Interviewer: We start from a 92-residue minibinder against the Activator of Hsp90 ATPase homologue 1/2-like C-terminal domain-containing protein from Bacteroidota.

Target: MALFVNNQIHFNAPVARVWDYLVNPAQTKKYMFGCEALSDWQPGSPLIWKGNFNGVELVAVKGNVVEIEPERKLVYTTFDPNNPSLEDLPENYLTVTYRLEPKDGGTDFYVQQGDFSTVANGDARYKDASNNGEGWMPLLIEIKKLVEAAN

Starting binder: SKLSRKEKEEKMSDLVERIDRLAGRVPGVSVLVILMYFESVFRKLDDEMLEIAYEGIKKVLKKNAGSKDEKFKNTLRDLMKIIEKVLEENKQ

Modelled complex:
């Protein structure tokens, strides 16, 4: 049985601004703990989430872009290279899907993460990612505060 | 030019609010990354700001003492220990 974390939120910001926060490294570092999302943004390209903490460089998350439709959809794979209990093998990568829909001058945003049933330690990773039922909402609220702030 | 006590309290209240929302609660991101990030933030603060943040995190932990979210609570405890470490280093 497939296991997904799904969340949605409305951003009172246009799709172009929301998209910038998803793919522009200067913006991603604001909500991803200083980590820049680095990629050529082509299907198949690596996507590396990299931080620099007092001169110490760290790859927080690694994967590949699967599908990209600017301002509409982004699909990418993820793996935590800092978890010593997981092997860095394709079957242990999870997929994250973002979808953006223009709505009333703002953006309806959807995120899905999974399938946790296909990966090593999938049940434990699913329980952890479920965040006591909050899933992605804490991060989405952070993004909402940023995209809705006045420039 | 220099931040007043009230301005420091406001900035640290904002920081603690972010910690309360995010500590240990981001799918797919290791607690290690979260701790390293906030340590880098703490090392840019003066001692007065660090003390304000420490007391703020302590209040969040007390408010959540009955929570079953042990990962969140342990992350808060680790952040408090990091602040204690930075403050101790500043004495030397």
């Amino acid at each position: 049985m497939a296991l997904f974390v799904n969340n949605q939120i409305h951003f009172n910001a246009p799709v172009a601004r929301v998209w910038d926060y998803l793919v522009n490294p200067a913006q991603t570092k604001k909500y991803m703990f200083g980590c820049e999302a680095l990629s050529d943004w082509q299907p198949g390209s690596p996507l590396i989430w990299k931080g620099n903490f007092n001169g110490v460089e760290l790859v927080a998350v690694k994967g590949n872009v699967v599908e990209i439709e600017p301002e509409r959809k982004l699909v990418y794979t993820t793996f935590d290279p800092n978890n010593p209990s997981l092997e860095d093998l394709p079957e242990n990568y999870l997929t994250v899907t973002y979808r953006l829909e223009p709505k009333d001058g703002g953006t309806d945003f959807y995120v899905q993460q999974g399938d946790f049933s296909t990966v090593a330690n999938g049940d434990a990773r699913y329980k952890d990612a479920s965040n006591n039922g909050e899933g992605w909402m804490p991060l989405l609220i952070e993004i909402k505060k940023l995209v809705e702030a006045a420039n | 030019s220099k931040l007043s006590r009230k301005e420091k309290e406001e900035k640290m209240s904002d920081l603690v609010e972010r910690i309360d929302r995010l500590a240990g609660r981001v799918p797919g991101v290791s607690v290690l990354v979260i701790l390293m990030y906030f340590e880098s933030v703490f090392r840019k603060l003066d001692d007065e700001m660090l003390e304000i943040a420490y007391e703020g995190i302590k209040k969040v932990l007390k408010k959540n003492a009955g929570s079953k979210d042990e990962k969140f609570k342990n992350t808060l405890r680790d952040l408090m220990k990091i602040i204690e470490k930075v403050l101790e280093e500043n004495k030397q």

How does it sit?

Designer: All structures and binding effects here are computed, not measured. The binder's first helix lies against target Pro138, Ile141 and Glu142, and the following loop reaches target Asn131 and Trp136. Its second helix covers target Phe33 and Phe53, while binder Asp69 and Lys71 add polar contacts.

Interviewer: What does the first round's mutation, R21L, do?

Designer: Binder Arg21, in the first helix, touches target Pro138, Ile141 and Lys145 and forms a salt bridge with Glu142. The score is essentially unchanged, so the starting design stays. Leucine keeps the proline and isoleucine contacts. Losing the bridge may be offset by removing repulsion from target Lys145.

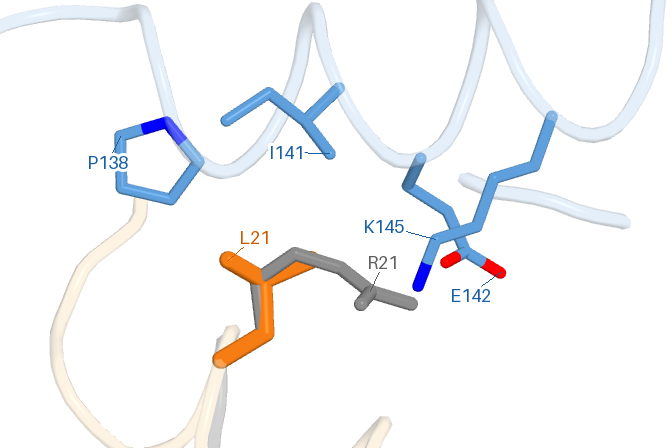
R21L beside target Pro138, Ile141, Glu142 and Lys145, with the old side chain gray, the new one orange and target residues blue. Dashes in these pictures mark polar contacts in a single prediction; the text goes by what most predictions agree on, which may be fewer bonds.

Interviewer: What about V33I, Y37E and R43K in the second helix?

Designer: Binder Val33 touches target Ala60, Tyr37 covers target Phe33, Gly34 and Phe53, and Arg43 grazes target Asn54. The variant is inferior by the score. Isoleucine adds target Phe53 and Leu58, but glutamate loses Gly34 and puts a charge against two aromatic rings, a plausible cost.

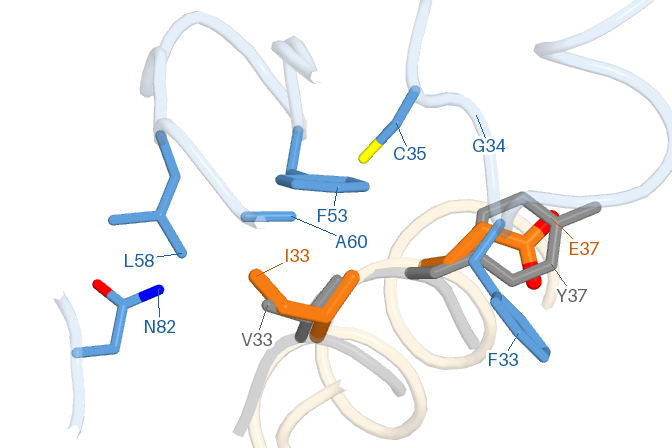
V33I and Y37E with target Phe33, Gly34, Phe53, Leu58 and Ala60.

Interviewer: And R21F, Y37L and D69S?

Designer: Binder Arg21 pairs with target Glu142, Tyr37 spans both target phenylalanines, and loop residue Asp69 hydrogen-bonds to target Asn132. By the score, this is far inferior. The binder cannot be placed reliably, so contacts offer no explanation.

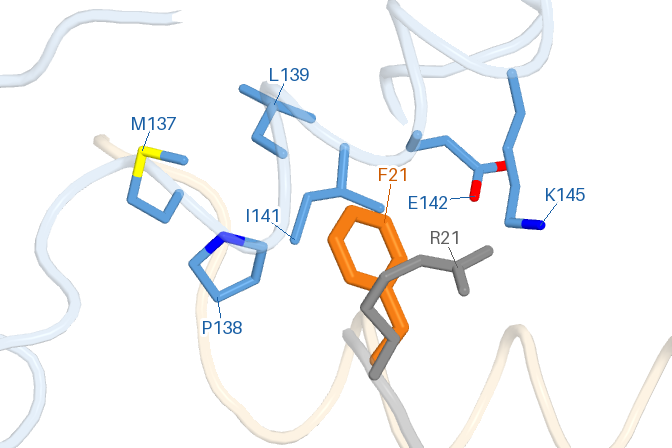
R21F overlaid on the earlier pose, near target Pro138, Ile141 and Glu142.

Interviewer: How do R21M, L22Y and V29Q fare?

Designer: Beside binder Arg21 and its bridge, Leu22 sits among target Phe33, Pro138 and Glu142, while loop residue Val29 touches target Met32 and Phe33. The result is inferior by the score. The bridge goes, positions 21 and 22 both lose target Pro138, and glutamine loses target Met32. Tyrosine may be too bulky, though its effect isn't isolated.

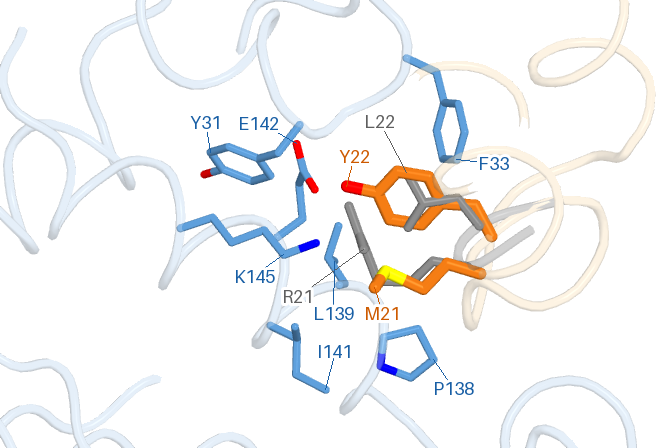
L22Y and R21M with target Phe33, Pro138, Ile141 and Glu142.

Interviewer: What happens with R18L, M36N and Y37F?

Designer: Binder Arg18, in the first helix, forms a salt bridge with target Glu142. In the second, Met36 touches target Phe53 and Val56, and Tyr37 the two target rings. This combination scores as far inferior. Phenylalanine preserves tyrosine's packing, but the bridge and the Val56 contact disappear. Those losses, or the missing hydroxyl, could contribute.

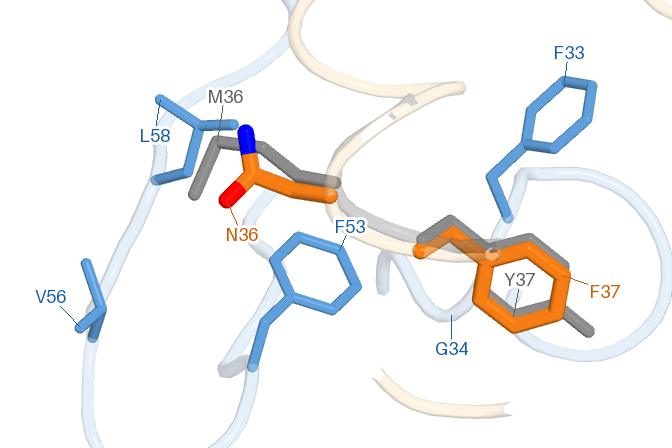
Y37F and M36N with target Phe33, Phe53 and Val56.

Interviewer: And R18E, L22P and P27D?

Designer: Binder Arg18 and Leu22 both meet target Glu142, and loop residue Pro27 rests on target Ala129, Gly135 and Trp136. The score marks this as inferior. Glutamate finds no stable partner, the new proline leaves target Phe33, and aspartate moves to target Gln113 and Arg125. Its new salt bridge apparently cannot compensate, and proline may strain the helix.

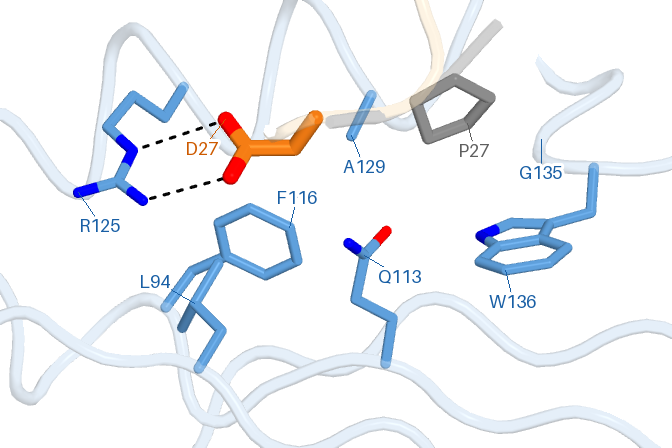
P27D with target Gln113, Arg125, Ala129 and Trp136.

Interviewer: What about M36L alone?

Designer: Binder Met36 lies against target Phe53 and Val56. The two designs score about level, so methionine stays. Leucine reaches only Phe53, suggesting that the Val56 contact matters little.

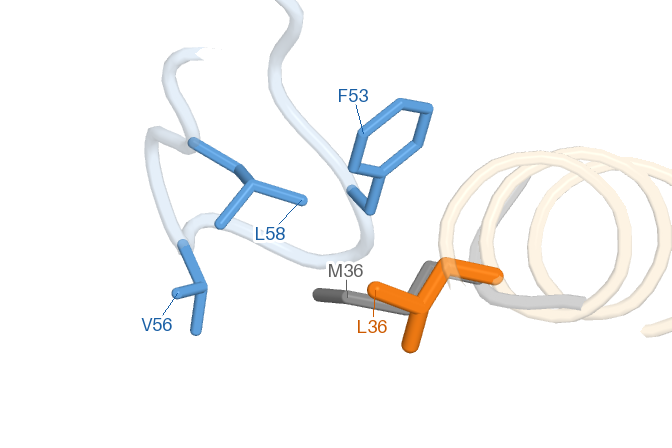
M36L with target Phe53, Val56 and Leu58.

Interviewer: How about R18K, R21L and E39D?

Designer: Both binder arginines pair with target Glu142, while Glu39, in the second helix, has no lasting contact. This is superior by the score and becomes the best design so far, with all three mutations carried forward. Lysine hydrogen-bonds to the backbone of target Lys30, leucine meets target Pro138, Ile141 and Glu142, and aspartate hydrogen-bonds to target Asn54. Since R21L alone is neutral, the new hydrogen bonds may help, but neither is tested separately.

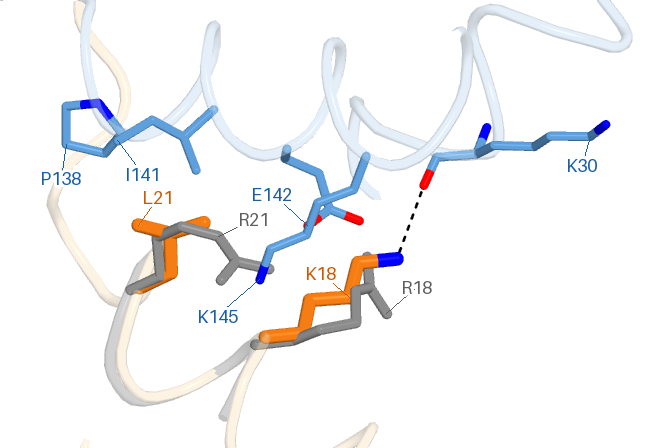
R21L and R18K with target Lys30, Pro138, Ile141 and Glu142.

Interviewer: What does V26A do?

Designer: Binder Val26, in the loop, touches target Phe33 and Leu139. The score hardly moves, and valine stays. Alanine retains only Phe33, so reaching Leu139 seems dispensable.

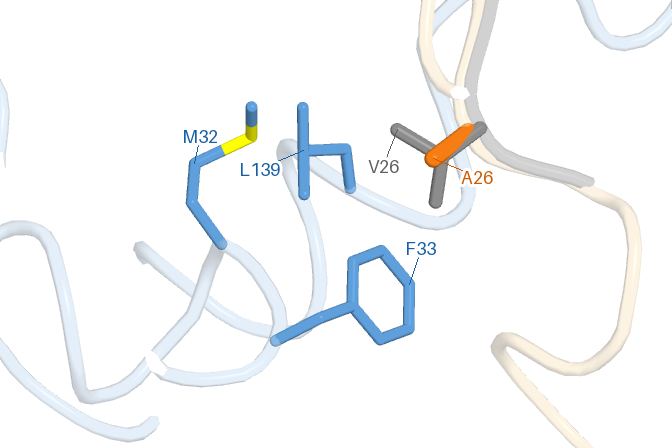
V26A with target Met32, Phe33 and Leu139.

Interviewer: And L21F, R25K and V33A?

Designer: Binder Leu21 meets target Pro138, Ile141 and Glu142, loop residue Arg25 meets target Asn131 and Pro138, and Val33 now touches target Phe53, Leu58 and Ala60. The variant is far inferior by the score. Phenylalanine loses Glu142, lysine loses Pro138, and alanine scarcely reaches valine's partners. Thinner packing at several sites is a likely cause.

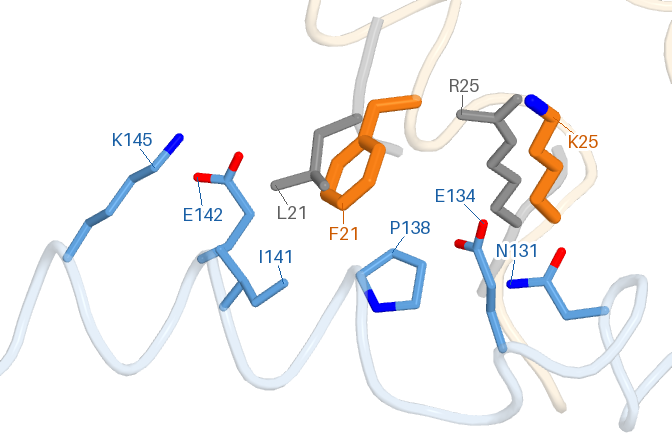
L21F and R25K with target Asn131, Pro138, Ile141 and Glu142.

Interviewer: What comes of L22H, V33T and S40I?

Designer: Binder Leu22 contacts target Phe33, Pro138, Leu139 and Glu142, while Val33 and Ser40, in the second helix, share target Phe53. By the score, this is inferior by a wide margin. The binder shifts, with histidine against target Tyr31 and Phe33, threonine hydrogen-bonding to target Asp80, and isoleucine on target Val56. Making two nonpolar contact residues polar may unsettle the fit.

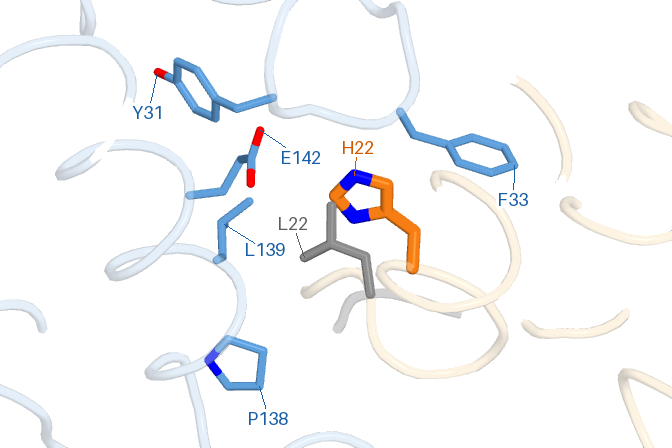
L22H with target Tyr31, Phe33, Pro138 and Glu142.

Interviewer: And S40D?

Designer: Binder Ser40 rests against target Phe53. The score shows a near tie, so serine stays. Aspartate adds target Asn54, while binder Val29 loses target Phe33, and these changes may cancel.

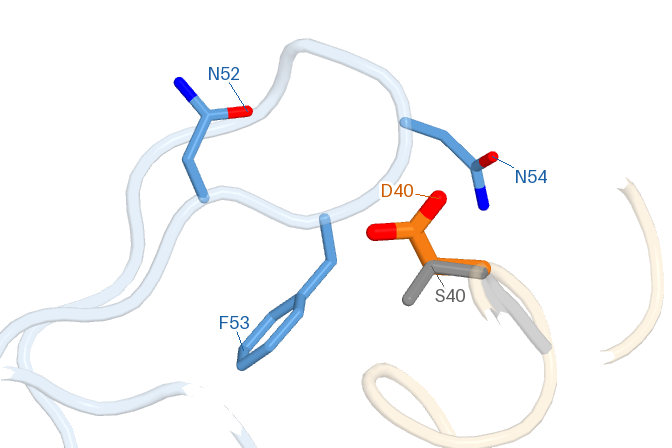
S40D with target Asn52, Phe53 and Asn54.

Interviewer: How do V33P, M36Q and S40K fare?

Designer: All three original binder residues touch target Phe53. Their replacement is far inferior by the score. No dependable pose emerges to explain it, though proline could disrupt the second helix.

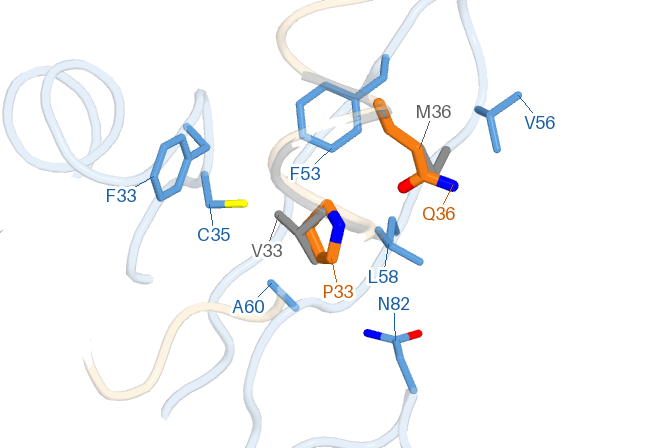
V33P and M36Q overlaid on the earlier pose, near target Phe53, Val56, Leu58 and Ala60.

Interviewer: What about E17Y, R25T and M36W?

Designer: Binder Glu17, in the first helix, forms a salt bridge with target Lys145, Arg25 makes a backbone hydrogen bond to target Asn131, and Met36 touches target Phe53. This one scores as inferior. Tryptophan adds target Val56, but both polar links vanish, as does binder Lys18's hydrogen bond, probably outweighing that gain.

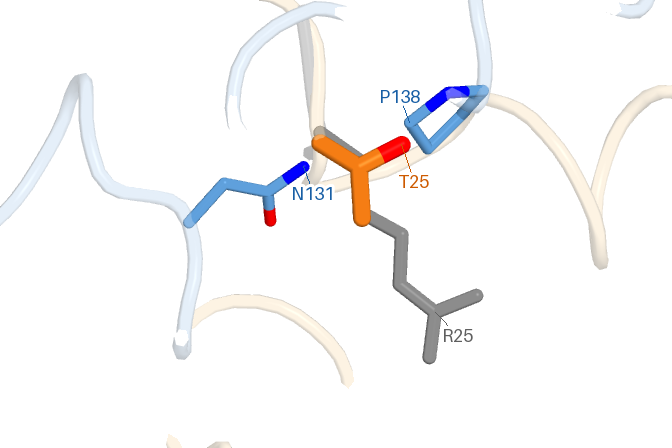
R25T with target Asn131 and Pro138.

Interviewer: And I34Q?

Designer: Binder Ile34, in the second helix, leans on target Phe33. Glutamine is superior by the score and joins the best design so far. It touches the same ring, so contacts don't explain the gain. Perhaps its amide suits a partly exposed position.

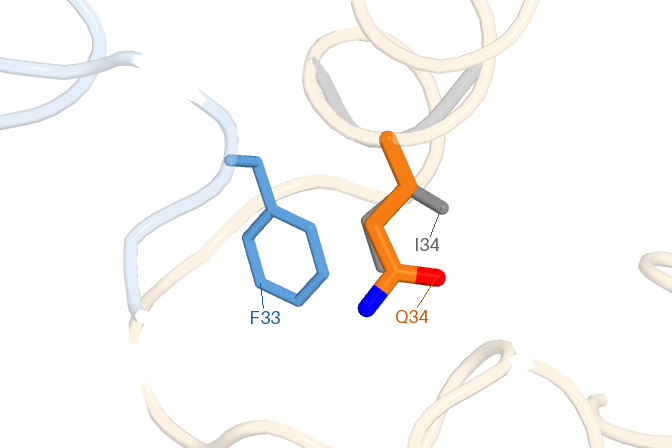
I34Q with target Phe33.

Interviewer: What does L22R do?

Designer: Binder Leu22 sits among target Phe33, Pro138 and Glu142. Arginine proves inferior by the score. It gains a hydrogen bond to the backbone of target Tyr31 but loses Pro138. Every replacement tried here loses either Phe33 or Pro138, suggesting that leucine's value lies in spanning both.

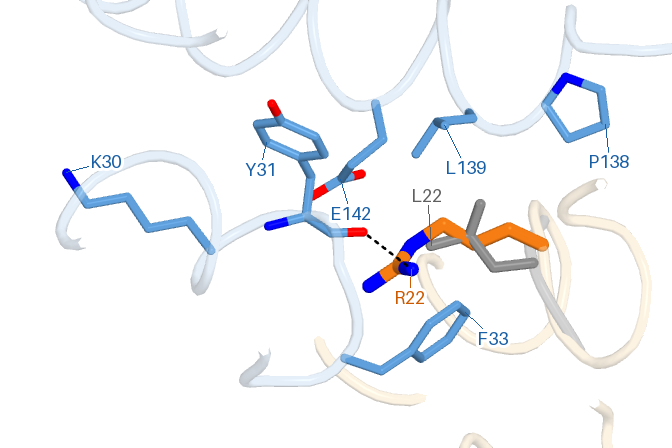
L22R with target Tyr31, Phe33, Pro138 and Glu142.

Interviewer: And L21F, S30T and F38N?

Designer: Binder Leu21 covers target Pro138, Ile141 and Glu142, loop residue Ser30 brushes target Asp80, and Phe38, in the second helix, meets target Phe33. The score rates this far inferior. Its placement is too uncertain to interpret, though removing an aromatic contact could contribute.

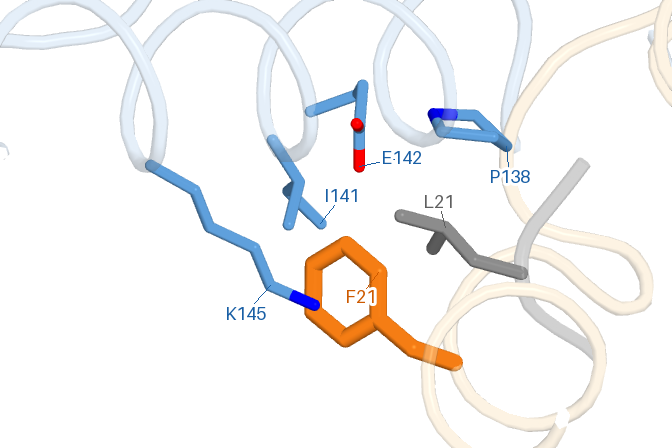
L21F overlaid on the earlier pose, near target Pro138, Ile141, Glu142 and Lys145.

Interviewer: Which design is best overall?

Designer: The one carrying R18K, R21L, I34Q and E39D. It is superior to the start by the score, and its interface is confidently predicted.

Final binder: SKLSRKEKEEKMSDLVEKIDLLAGRVPGVSVLVQLMYFDSVFRKLDDEMLEIAYEGIKKVLKKNAGSKDEKFKNTLRDLMKIIEKVLEENKQ

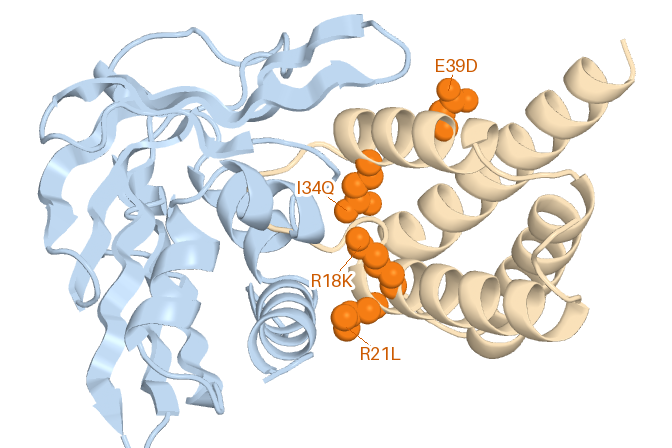
The final complex, with the target pale blue, the binder pale orange and side chains that differ from the start as orange spheres.

Interviewer: What does this target want from a binder?

Designer: The predictions favor nonpolar cover over target Phe33, Phe53 and Pro138. On the binder, that means leucine at 22 and, judging from combined mutations, valine at 33 and aromatic rings at 37 and 38. Leucine serves at 21, methionine or leucine at 36, and glutamine is preferred to isoleucine at 34.

Around that core, they favor polar links from binder Lys18 to target Lys30 and Glu142, from binder Arg25 to target Asn131, and from binder Asp39 to target Asn54. Binder position 26 tolerates alanine, and 40 tolerates aspartate.

They disfavor arginine at 22. Helical prolines, phenylalanine at 21, and small or polar replacements at 33 and 37 also look risky, though each appears only alongside other mutations. In these models, a new polar bond seldom repays lost packing at the core.